The target is a RidA family protein from Alphaproteobacteria.

Target sequence: MLKSITASDILAPFSAYSHGVVVPENSRLLFCSGQLGIAPDGMVPEGCAAQARLCFANIEAVLREAGMSLSNIVRINAFVTAREHLAPYMDVRNALFPAPYPASTLMIVSGFSRPEFVVEVEAVAAGPA

Starting nanobody, numbered sequentially along the chain: DVQLVESGGGSVQAGGSLRLSCAASGRTSDIKVMAWFRQAPGKEREFVVAIYGRGRDSSYADSVKGRFTISVDNAKDTVYLQMNSLKPEDTAVYYCAASDGLFLDPKSFDYWGLGTQVTVSS

Predicted starting complex, target first:
């Protein structure tokens, strides 16, 4: 069972994330490659929220191949291309992850391989051996 | 298994409103997305709207944005589709669907209701 950590002597989490997550001994780890907001048929929807939903859908598909689910996610790293995308991205993440939350990093970057992409998400997951 | 039962369909004049319901039962705890699709005669089933995170997020087809609103009563495991400003083009069988994944193509949905007819007269 993943154990969420909140340190009492630093700023408390102000969104749906944990300060850290401890992975149990003898867990197998899954490192998901970053996923862009592109559907299996190659369609890239307009807008950060729609792309973020696809990022997580792609990640969930990878998790399923390993016999895992979103509940196995230890941490999420997310990258958006502008500050205006922070809230739409977080709304999507927050809808998908109940407490206890994964650890999370969210950064603004200058861009991705194609200009229509506005968000990329990668995840690390853990499950029983 | 999950069972889905739609209700609330019927006939209405253009510009009118209808409210569809989809009651879910069974092993609903694993469901990540519930959606409405519709199918007009001779056409493929098309996406209308999805609701995620037990109502915390939703996504609409462009053709229904501003006219349709999805909501959920989590205590009853029931999803509602409020359809306003209905047009003859909205005439179709409306299907409730559910998935334990996050893709919205019809093949990604494991559970389907039997459908409810909506008819909009001009």
């Amino acid at each position: 069972m993943l154990k969420s950590i909140t340190a009492s002597d630093i700023l408390a989490p102000f969104s749906a994330y944990s300060h850290g997550v401890v992975v149990p001994e003898n867990s197998r780890l899954l490192f998901c490659s970053g996923q862009l907001g592109i559907a299996p048929d190659g369609m890239v929807p307009e807008g950060c929220a729609a792309q973020a939903r696809l990022c997580f859908a792609n990640i969930e598909a990878v998790l399923r191949e390993a016999g895992m689910s979103l509940s196995n996610i230890v941490r999420i790293n997310a990258f958006v291309t502008a500050r205006e995308h922070l809230a739409p991205y977080m709304d999507v993440r927050n809808a998908l992850f109940p407490a206890p939350y994964p650890a999370s990093t969210l950064m603004i970057v200058s861009g991705f391989s194609r200009p229509e992409f506005v968000v990329e998400v990668e995840a690390v997951a853990a499950g029983p051996a | 298994d999950v069972q889905l039962v739609e209700s609330g369909g019927g006939s209405v004049q253009a510009g009118g409103s209808l409210r569809l319901s989809c009651a879910a039962s069974g092993r609903t705890s694993d469901i990540k997305v519930m959606a409405w699709f519709r199918q007009a005669p001779g056409k493929e089933r098309e996406f209308v709207v999805a609701i995620y995170g037990r109502g915390r997020d939703s996504s609409y087809a462009d053709s229904v944005k501003g006219r349709f609103t999805i909501s959920v009563d989590n205590a009853k495991d029931t999803v509602y589709l409020q359809m306003n400003s209905l047009k003859p083009e909205d005439t179709a069988v409306y299907y409730c669907a559910a998935s334990d994944g996050l893709f919205l193509d019809p093949k990604s949905f494991d559970y389907w209701g039997l459908g409810t007819q909506v008819t909009v007269s001009s």

Every structure and outcome here comes from computation, and no binding has been measured.

What does R56W+S58Y do in the nanobody's CDR2?

Prediction: The variant ranks lower than its parent, the starting design, which stays in place. Binder R56 hydrogen-bonds to the backbone of target N94 and rests against A95, while the backbone of binder S58 bonds to target R53. With both aromatics in place, the model cannot settle on a binding arrangement. Lost bonding or added bulk could be responsible, and the two mutations cannot be judged separately here.

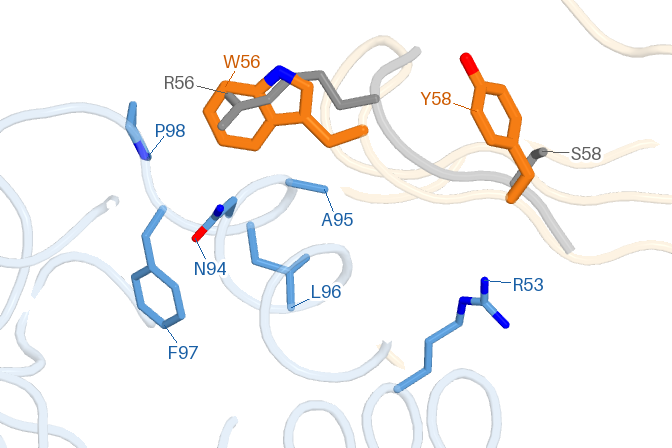
R56W+S58Y overlaid on the parent's pose near target R53, N94 and A95, with old side chains in gray, new ones in orange and target residues in blue. Dashes in these pictures mark polar contacts in a single prediction; the description keeps to bonds found in a majority of the models.

How does D105Y fare in CDR3?

Prediction: It ranks about level with the parent and is not kept. Binder D105 has no consistent partner, whereas the tyrosine reaches P40 in a target loop. Meanwhile, the backbone hydrogen bond between binder D100 and target R64 disappears, so the gain and loss may cancel.

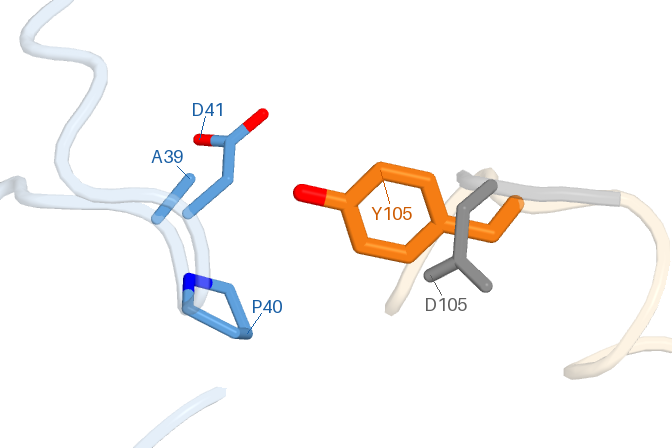
D105Y beside target A39, P40 and D41.

What about S58A+S108D, in CDR2 and CDR3?

Prediction: The pair is computed to be favorable and becomes the new parent. Binder A58 keeps the hydrogen bond to target R53, which involves the backbone and needs no serine hydroxyl. Position 108 has no lasting contact with the target before or after. The contacts do not explain the gain, and neither mutation can be credited alone.

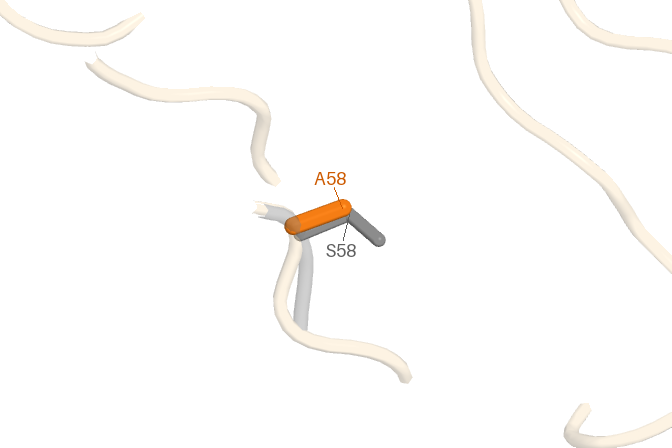
S58A, with no target residue near enough to be drawn.

What happens with G101E in CDR3?

Prediction: The calculation strongly disfavors it. Binder G101 only grazes target E60 and R64, and the glutamate variant cannot be placed reliably on the target. A side chain here may crowd the helix or disturb a loop shape that relies on glycine's flexibility.

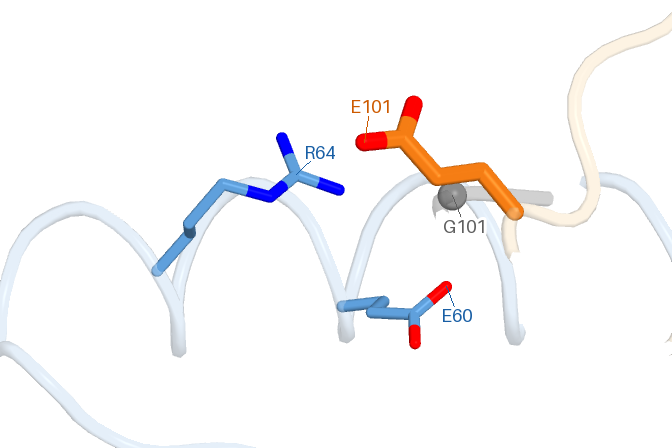
G101E next to target E60 and R64.

How does S59M+F103E compare with the parent?

Prediction: It ranks far lower. Binder S59 lies against target R53 and hydrogen-bonds to it, while binder F103 sits among target P40, L54, A57 and N58. With both changed, the modelled complex becomes uncertain. Putting a charge on that largely nonpolar patch is plausibly costly, but methionine also gives up the serine hydroxyl, so either could contribute.

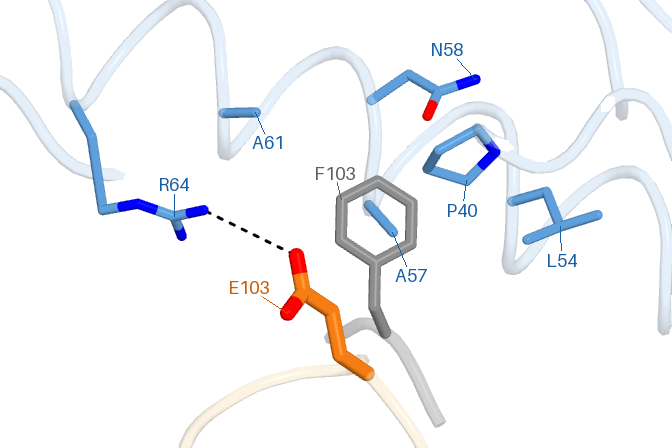
F103E, with target P40, L54, A57, N58, A61 and R64.

What is the effect of L102F in CDR3?

Prediction: The predicted effect is strongly negative. Binder L102 nestles against F56, A57 and L96, a hydrophobic patch spanning two target helices. Phenylalanine is hydrophobic too, yet it yields no dependable pose. The site probably selects for shape, and a larger, rigid ring may not fit where leucine does.

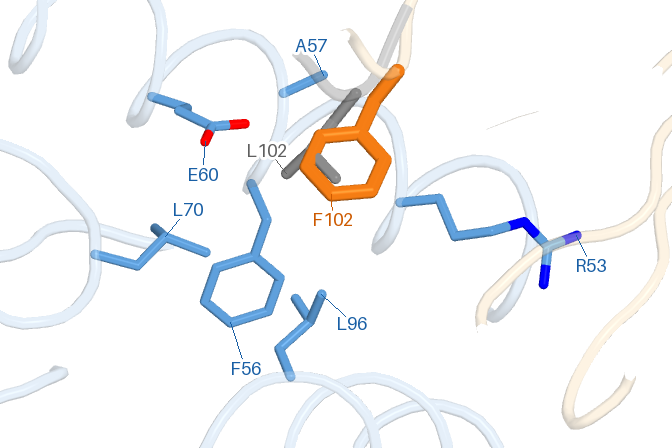
L102F among target R53, F56, A57, E60, L70 and L96.

Where does G101V rank?

Prediction: Far below the parent. Glycine's light contact with target E60 and R64 again gives way to an unresolved binding arrangement. Valine is uncharged, so charge alone cannot account for both results at this position. Limited room or backbone geometry is a better shared explanation.

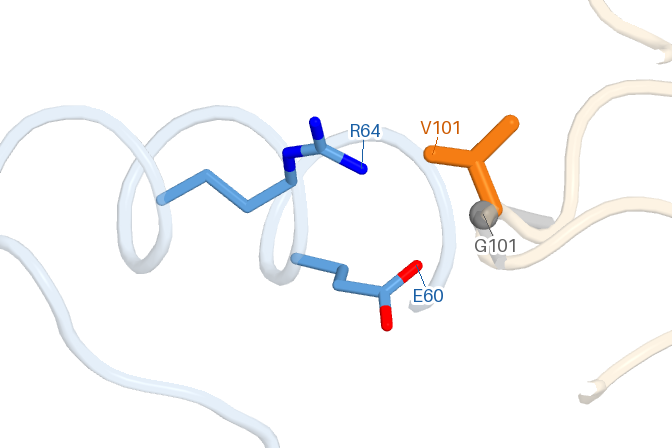
G101V beside target E60 and R64.

What comes of Y52N+G101Y, in CDR2 and CDR3?

Prediction: This variant is expected to hurt considerably. It shrinks binder Y52, which leans on target R53, and puts a large ring at the glycine beside target E60 and R64. The model finds no convincing placement. That fits the other substitutions at 101, although Y52N may add a cost of its own.

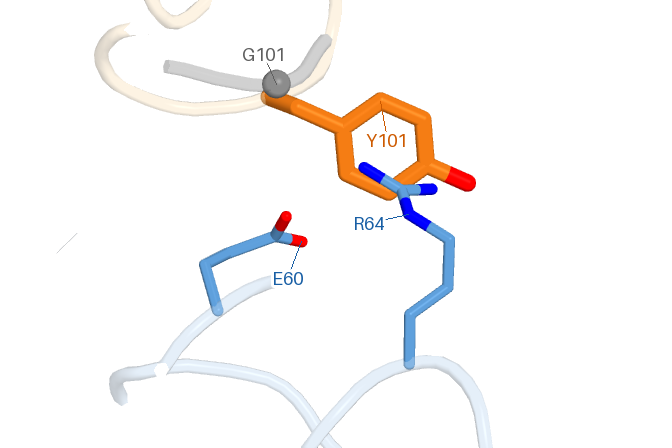
G101Y overlaid on the parent's pose, near target E60 and R64.

What does R56W do by itself?

Prediction: It is computed to be highly unfavorable. In the current parent, binder R56 touches target A95 and hydrogen-bonds to its backbone. With tryptophan, the pose is uncertain even without S58Y. A long, flexible arginine can presumably follow the end of this helix in a way that a stiff double ring cannot.

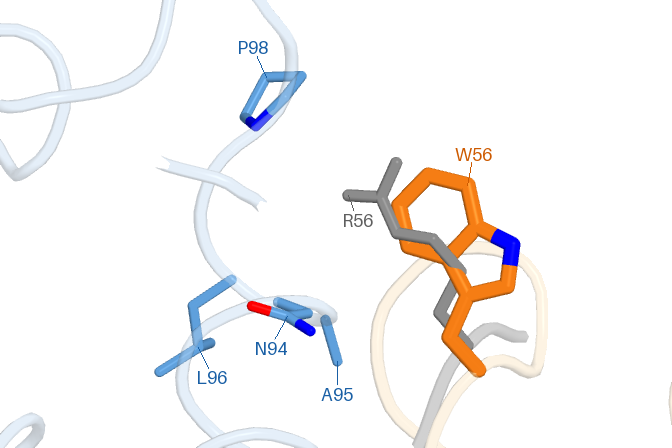
R56W near target N94, A95, L96 and P98.

How does the CDR3 pair L102I+F103V do?

Prediction: The calculation disfavors it by a wide margin. Binder L102 and F103 together cover target F56, L96, P40, L54, A57 and N58, and their replacements leave no trustworthy pose. Both new residues are hydrophobic, but they branch close to the backbone, and valine is much shorter than phenylalanine. Shape and reach likely matter, though the effects of the two mutations are not separated.

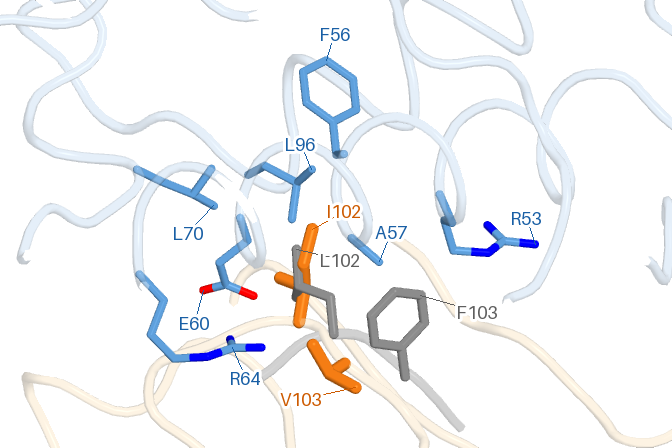
L102I+F103V, with target residues including F56, A57, L70 and L96.

What does K32L change in CDR1?

Prediction: The variant ranks far higher and becomes the parent, carrying S58A+S108D with it. In the previous parent, binder K32 holds its positive charge close to the equally positive target R64. Leucine removes that pairing and settles against target E60 and L70. Relief of repulsion and a snug nonpolar contact probably both contribute.

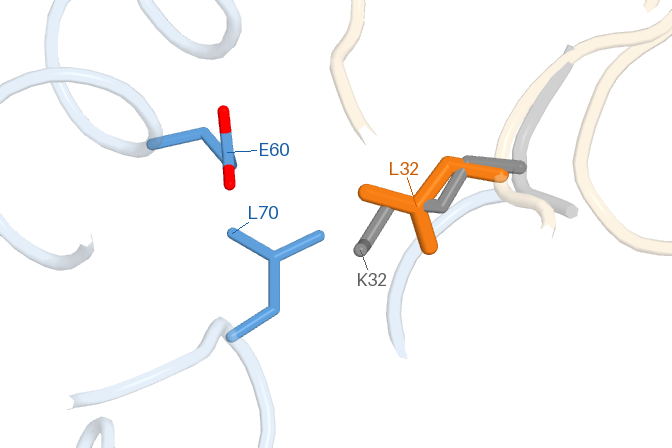
K32L with target E60 and L70.

How does S59Y fare in CDR2?

Prediction: Its predicted effect is negative, and it is dropped. Binder position 59 touches target R53 whether it is serine or tyrosine, so the ring gains no new partner. The contacts offer no clear reason for the decline.

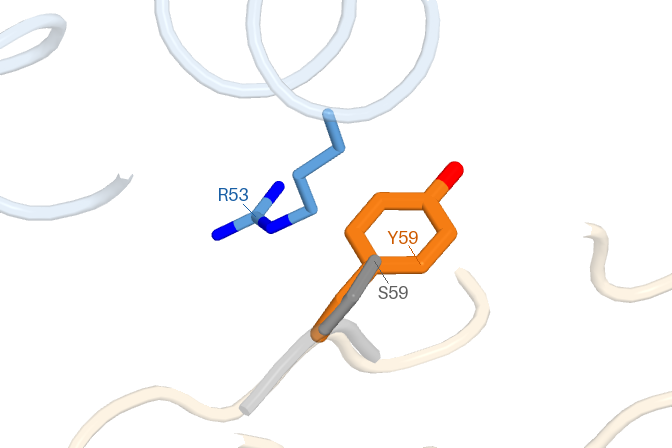
S59Y beside target R53.

What about Y52K in the same loop?

Prediction: It ranks much lower than the parent. Binder Y52 lies against target R53 and L96, and an aromatic ring suits both an arginine and a leucine neighbor. With lysine, the model cannot place the nanobody with any certainty. Losing the ring may be the main cost, perhaps compounded by a positive charge near R53.

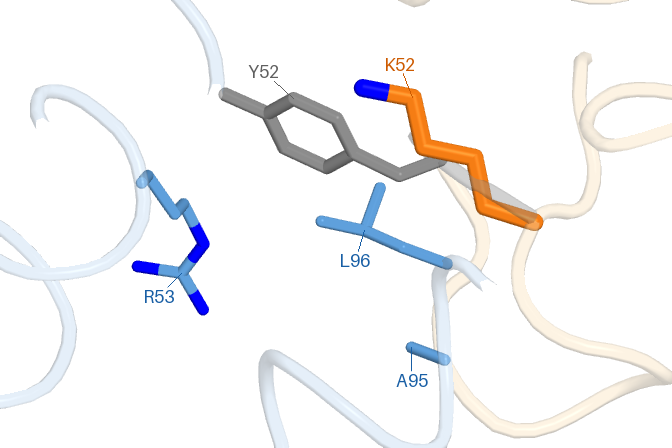
Y52K near target R53, A95 and L96.

What follows from D57F in CDR2?

Prediction: The mutation is expected to hurt badly. Binder D57 forms a salt bridge with target R53 and touches A95, whereas phenylalanine lies against target D91, V92 and A95. R53 also loses its backbone hydrogen bond with binder A58 and its contact with S59, picking up a backbone bond with binder L102 and contact with L104. The aspartate appears to anchor the arrangement around R53, and the new contacts do not seem to compensate.

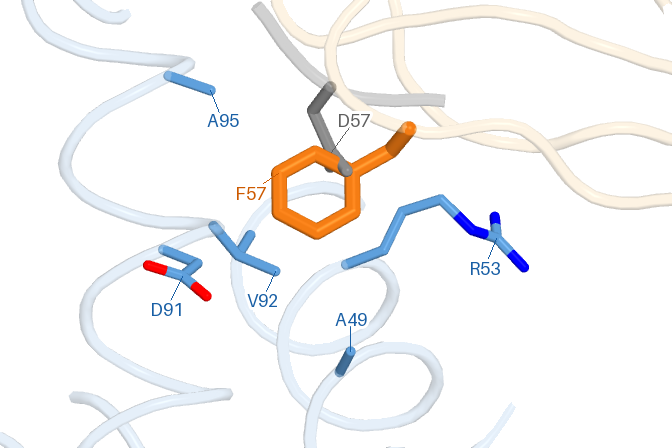
D57F among target A49, R53, D91, V92 and A95.

How does F103Y compare in CDR3?

Prediction: The calculation is essentially indifferent, so F103 stays. Tyrosine preserves the contacts with target P40, L54, A57 and N58, reaches A61 and adds a hydrogen bond to N58. The site accommodates the hydroxyl, but the new bond may only repay the cost of taking that group out of water.

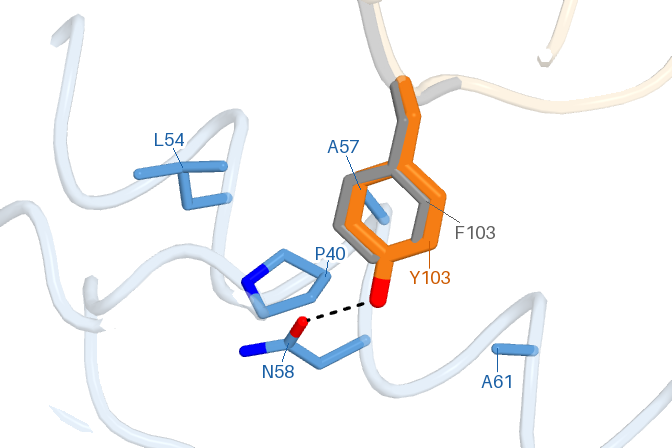
F103Y with target P40, L54, A57, N58 and A61.

And S59K+F103Y together?

Prediction: The combination ranks lower. Binder Y103 again touches target P40, L54 and A57 and hydrogen-bonds to N58. At binder position 59, serine's contact with target R53 is replaced by a positive charge close to that arginine. Since F103Y alone is about neutral in this parent, S59K is the likely cause, plausibly through repulsion.

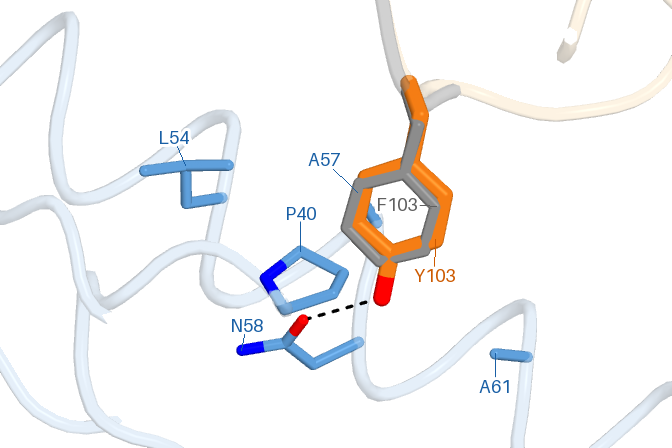
F103Y from the double variant, beside target P40, L54, A57, N58 and A61.

What is the effect of D100Y+F103W in CDR3?

Prediction: The pair is computed to be unfavorable. Binder D100 holds target R64 through a salt bridge and a backbone hydrogen bond, while tyrosine loses both and merely brushes E60. Binder W103 keeps target P40, A57 and N58, adds A61 and a hydrogen bond to N58, and leaves L54. Losing the charge pair is a reasonable explanation, but the larger ring at 103 may share the responsibility.

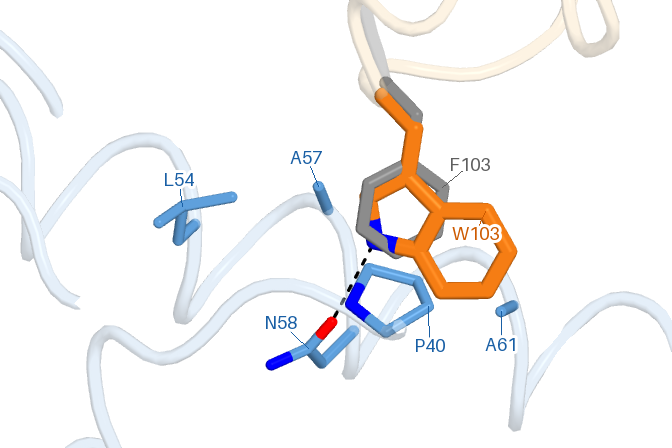
F103W with target P40, L54, A57, N58 and A61.

How does S59N+F103Q turn out?

Prediction: It is disfavored by the calculation. Binder N59 still touches target R53. Binder Q103 trades the ring's broad contact with target P40, L54, A57 and N58 for a hydrogen bond to the A57 backbone. Binder L102 gains contact with target E60 and L70, while D100 loses its backbone bond to R64. This suggests that CDR3 shifts without the ring, although S59N may also play a part.

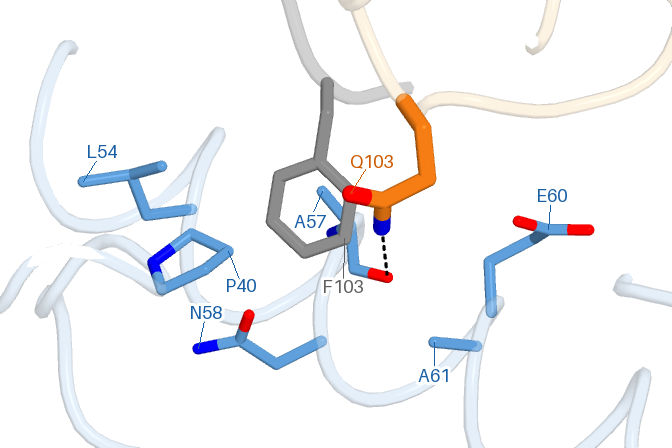
F103Q near target P40, L54, A57, N58, E60 and A61.

The best design overall is the starting nanobody with K32L+S58A+S108D. It ranks far higher than the start, and its predicted interface is moderately confident.

Final sequence: DVQLVESGGGSVQAGGSLRLSCAASGRTSDILVMAWFRQAPGKEREFVVAIYGRGRDASYADSVKGRFTISVDNAKDTVYLQMNSLKPEDTAVYYCAASDGLFLDPKDFDYWGLGTQVTVSS

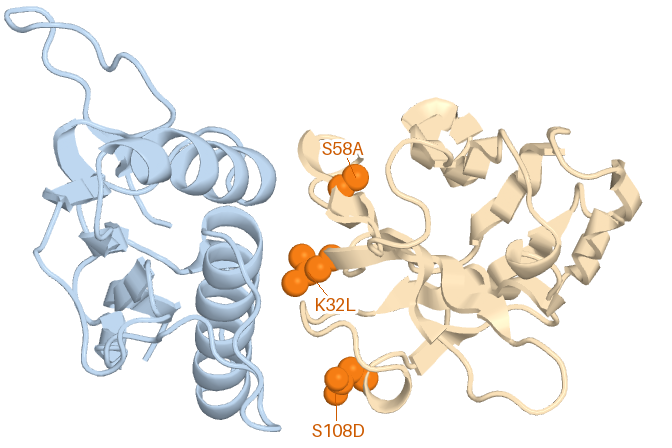
The final complex, with the target in pale blue, the binder in pale orange and the side chains that differ from the start as orange spheres.

For this target, the predictions favor a close-fitting hydrophobic center with acidic partners for the arginines on either side. In CDR3, binder L102 suits the patch of target F56, A57 and L96. Position 103 prefers phenylalanine or tyrosine against target P40, L54, A57 and N58. Position 101 is best left as glycine, since every variant with a side chain there ranks far lower.

Around target R53, the predictions favor an aspartate at binder position 57 for the salt bridge, an aromatic at 52 that also reaches target L96, and a small serine at 59. Alanine at 58 preserves the backbone hydrogen bond, though its gain is seen only together with D108. Arginine at 56 suits the helix end at target A95. Around target R64, they favor an aspartate at binder position 100 and a leucine at 32, resting on target E60 and L70.

The changes to avoid, by these predictions, are lysines near either target arginine, loss of the salt bridges, and large rings at binder positions 56, 57, 59 or 102. Extra contacts alone do not reliably raise the ranking. The clearest single predicted gain comes from replacing a poorly placed charge with a nonpolar side chain that fits.